# Side-chain replacements in an antibody against a RelE/StbE toxin

The target is a bacterial type II toxin-antitoxin mRNA interferase toxin of the RelE/StbE family: MVLFLTKTFQKNFQKLPKNIQTKVENSLRKIHLNPYTGKKLLGELEGEFSFRLGKYRIIYFIYREKNIWIETVRHRKDVYKKK

The starting antibody Fv, numbered sequentially along each chain: VH: QVQLQESGAELVRPGASVKLSCKASGYTFTSFNINWVKQRPGQGLEWIGNIDPEDGSTNYNQKFKDKATLTVDKSSNTAYIQLSSPTSEDSAVYYCTRDSGSQHYWGQGTTLTVSA VL: DIQLTQSPALMSASPGEKVTMTCSASSSAFFVYWYQQKPRSSPKPWIYLADMLVSGVPARFSGSGSGTSYSLTISSMEAEDAATYYCQQARFGSTTFGGGTKLELK

Computed backbone of the complex, before any changes:
Amino acid sequence: MVLFLTKTFQKNFQKLPKNIQTKVENSLRKIHLNPYTGKKLLGELEGEFSFRLGKYRIIYFIYREKNIWIETVRHRKDVYKKK
Amino acid sequence: QVQLQESGAELVRPGASVKLSCKASGYTFTSFNINWVKQRPGQGLEWIGNIDPEDGSTNYNQKFKDKATLTVDKSSNTAYIQLSSPTSEDSAVYYCTRDSGSQHYWGQGTTLTVSA
Amino acid sequence: DIQLTQSPALMSASPGEKVTMTCSASSSAFFVYWYQQKPRSSPKPWIYLADMLVSGVPARFSGSGSGTSYSLTISSMEAEDAATYYCQQARFGSTTFGGGTKLELK
């Protein structure tokens, strides 16, 4: 399993408070150990997963069975807002 | 298979501008930033800067902002570093890397020799 | 501007010995990476996110640490492990490398 952090995730991560940045980094380790620990999304985000971190969500997908793409970290109210 | 193919070794005179290239393949070029890294003989690694291939935006190490100019050509999936007014201090191996935020991919490096 | 200090700059180990090297950051770092470099070769990704092994890296390698203190450990030295190891911190938008630890076979 290889974990990829997209440009969008990187930009959103930089804007987070430092205590949340630490929690996000720890959450990425959990996703790496078990990619199915997040909630599978439906509808417009079908095929993507959401990992809950308080008021925030880490959105990711699994590519070619072994690559985990971390797409973004967003406030829960913004999860279905791609751009 | 992700590949970063760098241009061949260069020998230049002091002051003669030089442009090194890094051609990317095996992935969507605009999906990841490209970094440039300098390594002088027997020395450690120095980050020069990065470029976002999607919009051309750059971040530079303050040490290199007046030395290096980073550009991309999306049509050829190629990143460039241009070194202004080279001196012997610019003699080094220059690496391009793909910033995956996790596992980075490295080119083979381009040796630049600035000879009086 | 995070500075990374690697220790020791130079060390040696016999086959089978446990090896530990450190990377200290001037302030809290995130997404710490390790690279292995052999002479006349480009640096090879070795460990990412402080403790995740790159595919193909032998299981005798491990990484640990958080905040300002990070380490790379080899549980049992092999001859092929002789190399220079670099740590890197990336705050997306800028990056810093440590000065390296050269590991020699005794």

Nothing here is measured in a lab: every structure and outcome is a computed prediction.

## Heavy S100D and G101P

How does this pair alter recognition of the target? Predicted recognition worsens sharply. Heavy S100 originally makes a backbone-to-backbone hydrogen bond with target L5, while heavy G101 grazes L5 and Q10. The mutant has no reliable placement, perhaps because proline restricts the loop's shape.

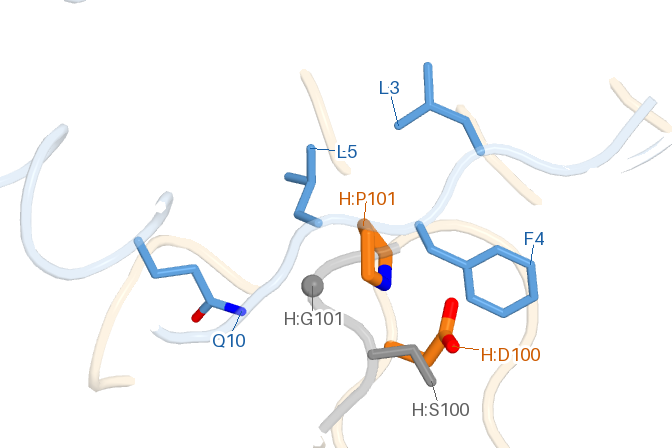
Heavy S100D and G101P near target L5 and Q10, with old side chains gray, new ones orange and target residues blue. In every panel, a dashed line is a polar contact in that particular model; the description keeps to bonds found in a majority of the models.

## Heavy S100L and G101N

Does binding drop with leucine and asparagine here? Yes, predicted binding drops steeply. Again, no convincing pose emerges. Both pairs enlarge two small residues, so this loop may have little room beside target L5.

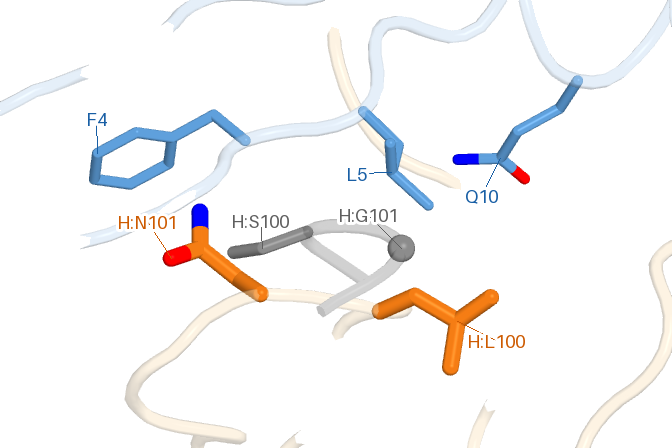
Heavy S100L and G101N near target F4, L5 and Q10.

## Light Y48H and M52W

Do these replacements make the binder stick better? No, predicted binding is far worse. Light Y48 had hydrogen-bonded to target H32 and the L3 backbone, and light M52 lay against R29 and H32. With the mutant's pose uncertain, histidine's shorter reach and tryptophan's bulk are both suspects.

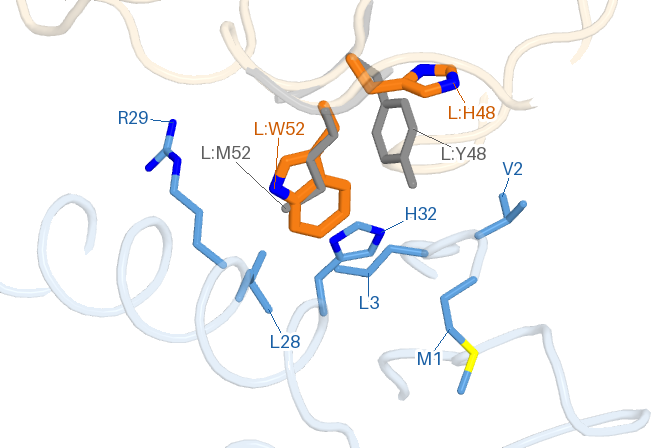
Light Y48H and M52W, overlaid on the earlier design's pose, near target L3, R29 and H32.

## Light M52F and G93T

Is this mutant stronger or weaker than the running best? Stronger, by prediction, so both replacements carry forward. Light F52 keeps methionine's contacts with target R29 and H32, and light T93, like glycine, only brushes Q14. Light F30 gains packing on target E25, and light Y48 on H32. A flat ring may suit arginine and histidine neighbours, but neither replacement is tested alone.

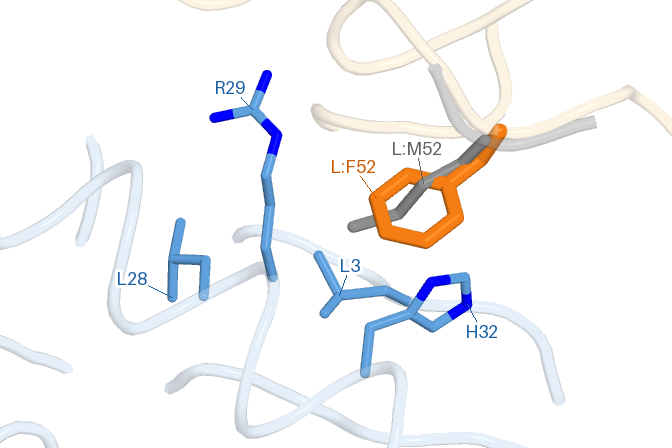
Light M52F beside target R29 and H32.

## Heavy F32L and light F31P

What happens to recognition with this pair? It is predicted to worsen greatly. Heavy F32 rested on target W69, whereas leucine only skims L5 and K7. Light F31 packed against target L5, F9, F13, E25 and L28, with a backbone hydrogen bond to E25. Proline holds none of these contacts and lacks a backbone NH to donate. Either loss could be costly.

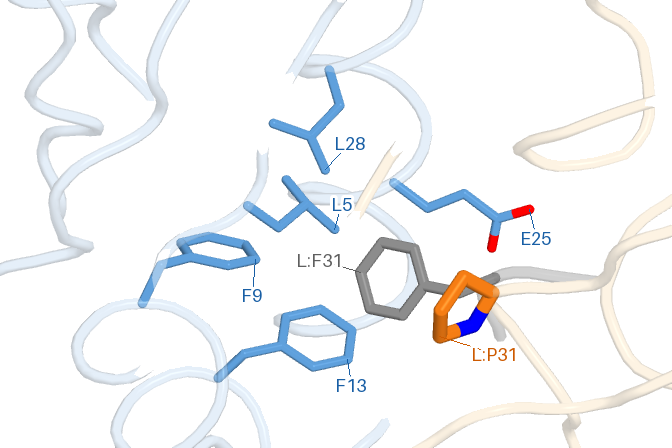
Light F31P with target L5, F9, F13, E25 and L28.

## Light F30L

Does binding fall with a leucine here? No, predicted binding climbs, and this becomes the running best. Leucine touches the same target residues as phenylalanine: F13, Q21, T22 and E25. Elsewhere, heavy D55 gains a salt bridge to target K11, while heavy D99 and light R91 gain hydrogen bonds to Q10 and Q21, respectively. The smaller hydrophobic side chain may let the surrounding loops settle better.

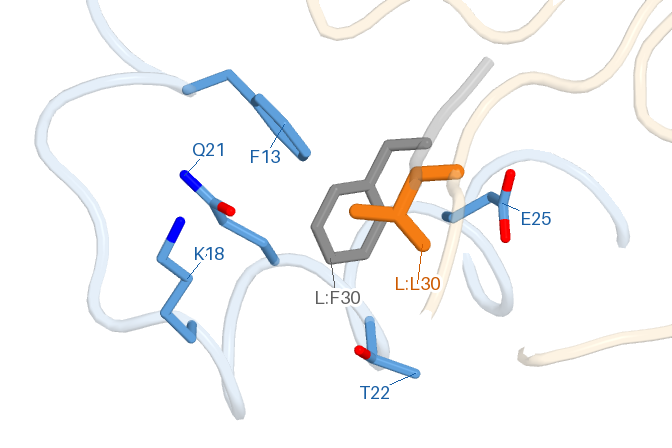
Light F30L among target F13, Q21, T22 and E25.

## Heavy E54Q and light F31H

Does this pair improve the binder's grip? No, the expected grip is much weaker, with no dependable pose. Glutamine removes the charge behind heavy E54's salt bridge to target K7. Histidine brings polarity to light F31's greasy site among target L5, F13 and L28. Either could explain the decline.

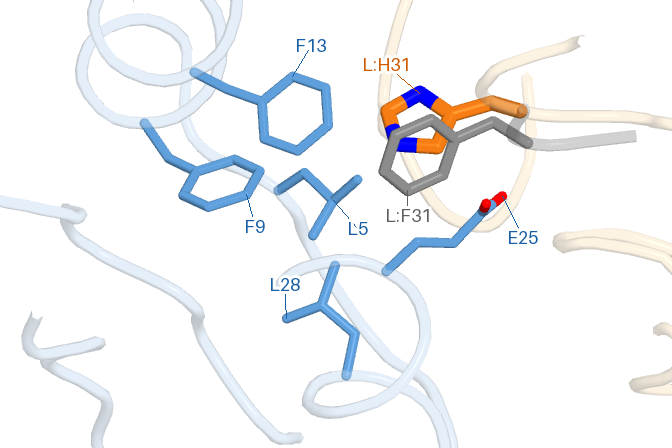
Light F31H near target L5, F13 and L28.

## Light F92L

Stronger or weaker than the running best? Weaker, as modelled. Light F92 lay against target L5, F9, Q10 and F13, while leucine packs only on K11. Light R91 and T93 gain hydrogen bonds to target Q14, but R91's backbone bond to it goes, as does heavy D55's salt bridge. In this setting, leucine seems a poor substitute for the ring.

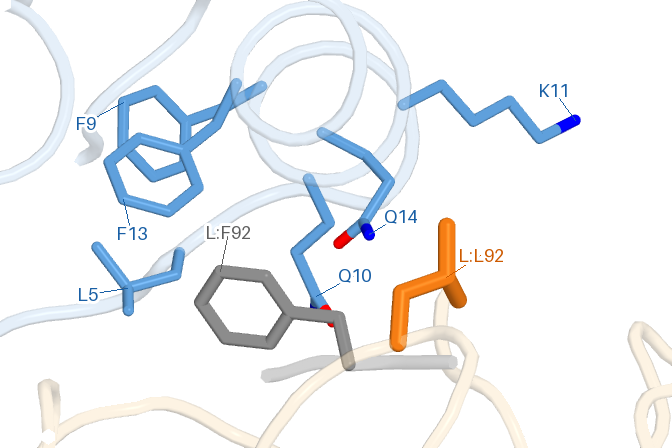
Light F92L with target F9, Q10, K11 and F13.

## Heavy D55W and D99Q

How does recognition respond to replacing these aspartates? Predicted recognition is essentially unchanged, and the running best stays. Heavy W55 gives up the salt bridge to target K11, and heavy Q99 merely grazes Q10, where aspartate made a hydrogen bond. New contacts may compensate: heavy S100 bonds to the target L5 backbone, and heavy Q103 packs on V2 and F4.

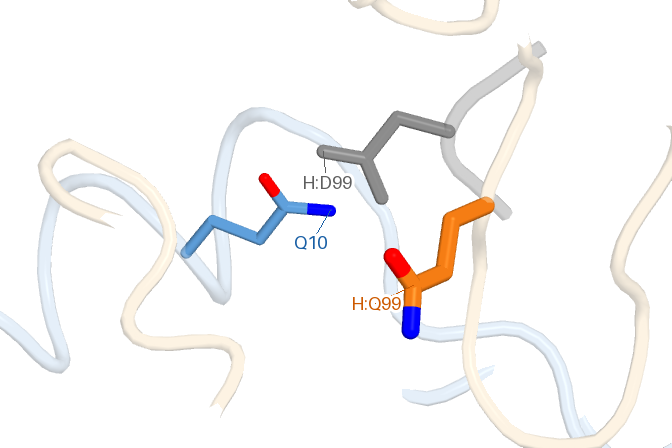
Heavy D99Q beside target Q10.

## Light Y48R and F92H

Does binding drop here? Yes, computed binding plunges, and the pose is unresolved. Light Y48 had packed against and hydrogen-bonded to target H32, and light F92 had covered L5, F9, Q10 and F13. Arginine may fit poorly on this basic surface, and histidine may be too polar for that largely hydrophobic patch.

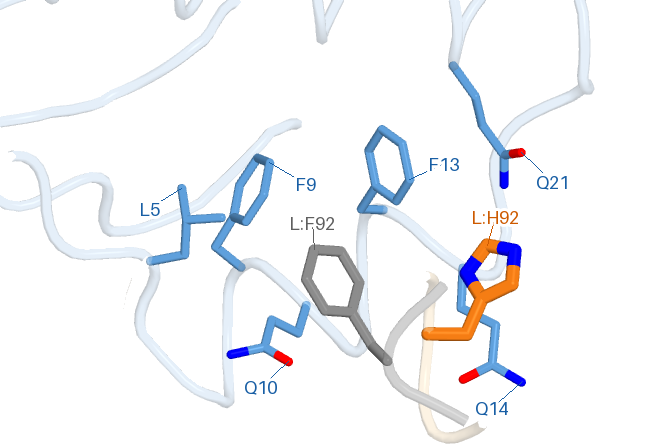
Light F92H near target L5, F9, Q10 and F13.

## Heavy E54R and light L30K

Do two positive charges help the binder stick? No, predicted binding is far worse. Heavy R54 turns a salt bridge with target K7 into a close approach of like charges. Light K30 keeps target Q21 and T22 but loses F13 and E25. Repulsion and lost packing plausibly both contribute.

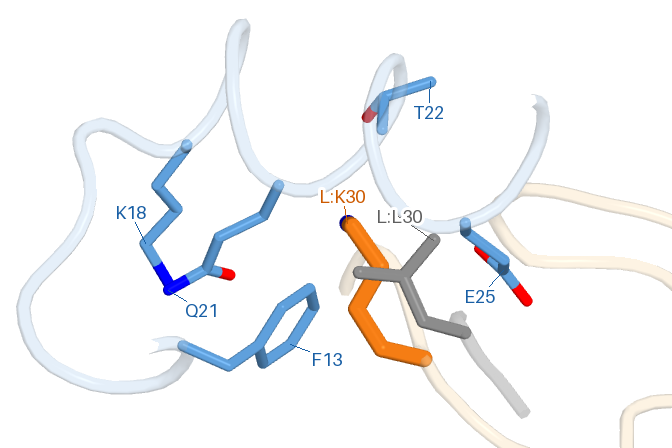
Light L30K with target F13, Q21, T22 and E25.

## Heavy D55G and light F52V

How does this mutant compare with the running best? It is predicted to be much weaker. Heavy G55 loses the salt bridge to target K11. Light F52 spanned target R29, H32 and L33, but valine reaches only H32. Since losing that salt bridge was tolerated earlier, valine is the likelier cause, though glycine could also loosen its loop.

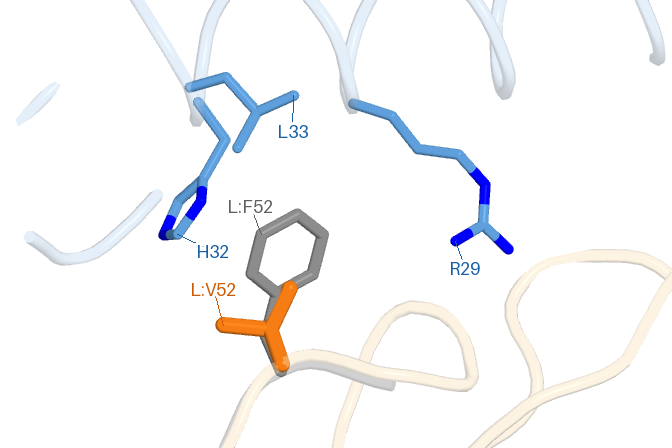
Light F52V beside target R29, H32 and L33.

## Heavy D99T

Does threonine alter recognition? Predicted recognition stays about level, so the replacement is not kept. The hydrogen bond to target Q10 disappears, while heavy S100 and Q103 again pick up contacts with target L5, V2 and F4. The Q10 bond looks dispensable.

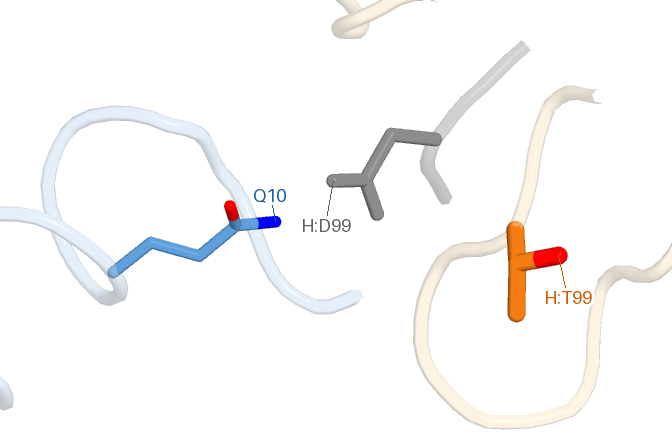
Heavy D99T near target Q10.

## Light T93Y

Does a tyrosine here reduce binding? No, modelled binding holds roughly steady, and the running best keeps threonine. Tyrosine retains the packing on target Q14 and adds K11, but heavy D55 loses its salt bridge to that lysine. The two effects may cancel.

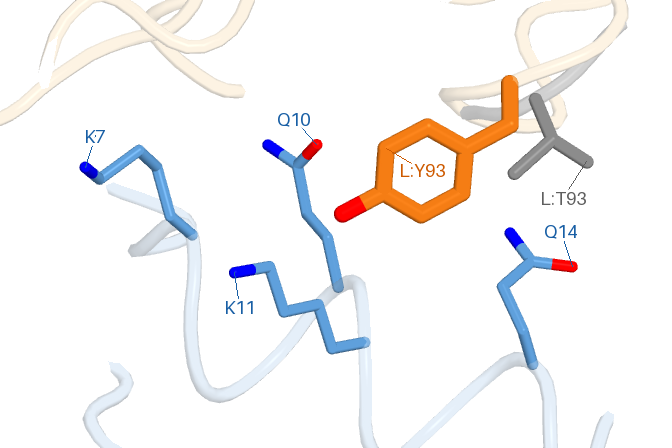
Light T93Y beside target K11 and Q14.

## Heavy D52T and S102A

Does this pair tighten binding? No, predicted binding is far poorer, without a trustworthy pose. Heavy D52 formed salt bridges with target K7 and K11, and heavy S102 hydrogen-bonded to the L3 backbone. Threonine lacks the charge and alanine the hydroxyl, so either loss may matter.

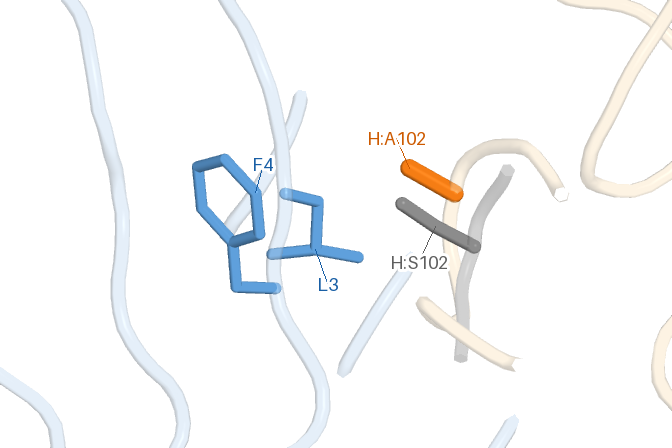
Heavy S102A near target L3 and F4.

## Light R91L and F92L

Stronger or weaker than the running best? Stronger in the prediction, and both replacements are kept. Light R91 hydrogen-bonded to target Q14 and Q21 but sat near the positive K18, whereas leucine just brushes F13 and Q14. Light L92 packs on target Q10 and K11, leaving L5, F9 and F13, and light T93 gains a hydrogen bond to Q14.

Because F92L alone was worse, R91L makes the difference in this pairing. Relief of repulsion may contribute, though it cannot be the whole story: F92L alone also ended the close approach to target K18.

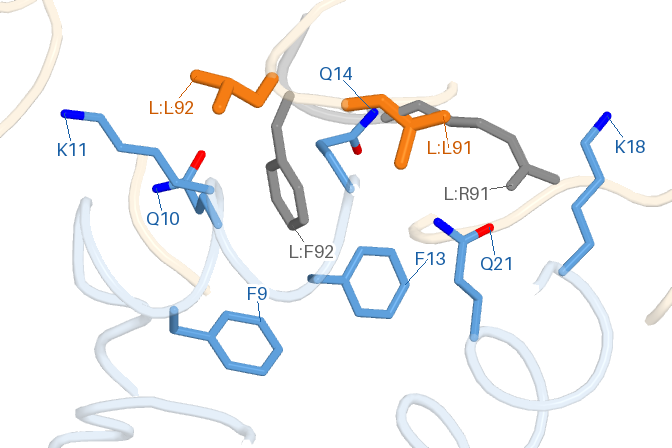
Light R91L and F92L with target Q10, K11, F13, Q14 and K18.

## What this target wants from a binder

The overall best design carries light F30L, M52F, R91L, F92L and G93T. It has a confidently modelled interface and is predicted to bind far better than the start: VH: QVQLQESGAELVRPGASVKLSCKASGYTFTSFNINWVKQRPGQGLEWIGNIDPEDGSTNYNQKFKDKATLTVDKSSNTAYIQLSSPTSEDSAVYYCTRDSGSQHYWGQGTTLTVSA VL: DIQLTQSPALMSASPGEKVTMTCSASSSALFVYWYQQKPRSSPKPWIYLADFLVSGVPARFSGSGSGTSYSLTISSMEAEDAATYYCQQALLTSTTFGGGTKLELK

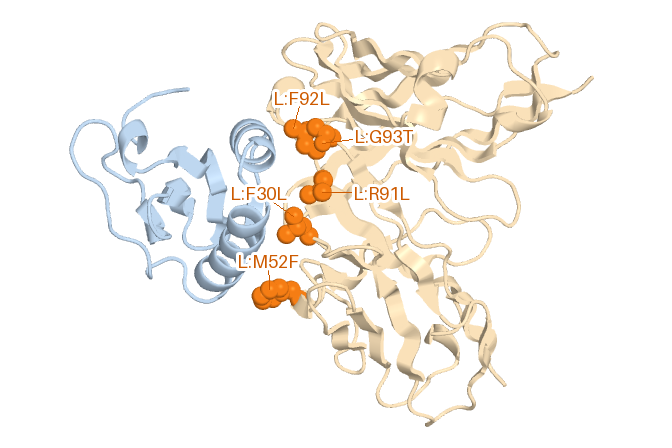
The final complex, with the target pale blue, the binder pale orange and the changed side chains as orange spheres.

Most replacements came in pairs, so individual roles remain inferences. The predictions favor aromatic rings at light 31 against target L5, F13 and L28, at heavy 32 against F4 and W69, and at light 48 and 52 around H32. Leucine suits light 30, and suits light 92 when light 91 is also leucine.

They also favor acidic heavy D52 and E54 facing target K7, with D52 also reaching K11, and small residues at heavy 100 to 102, including the serine that bonds to the target L3 backbone. Heavy 55, heavy 99 and light 93 appear more forgiving.

The changes to avoid, by these predictions, are positive charge near the target's lysines, polar residues or proline in the hydrophobic contacts, valine at light 52, and extra bulk at heavy 100 and 101.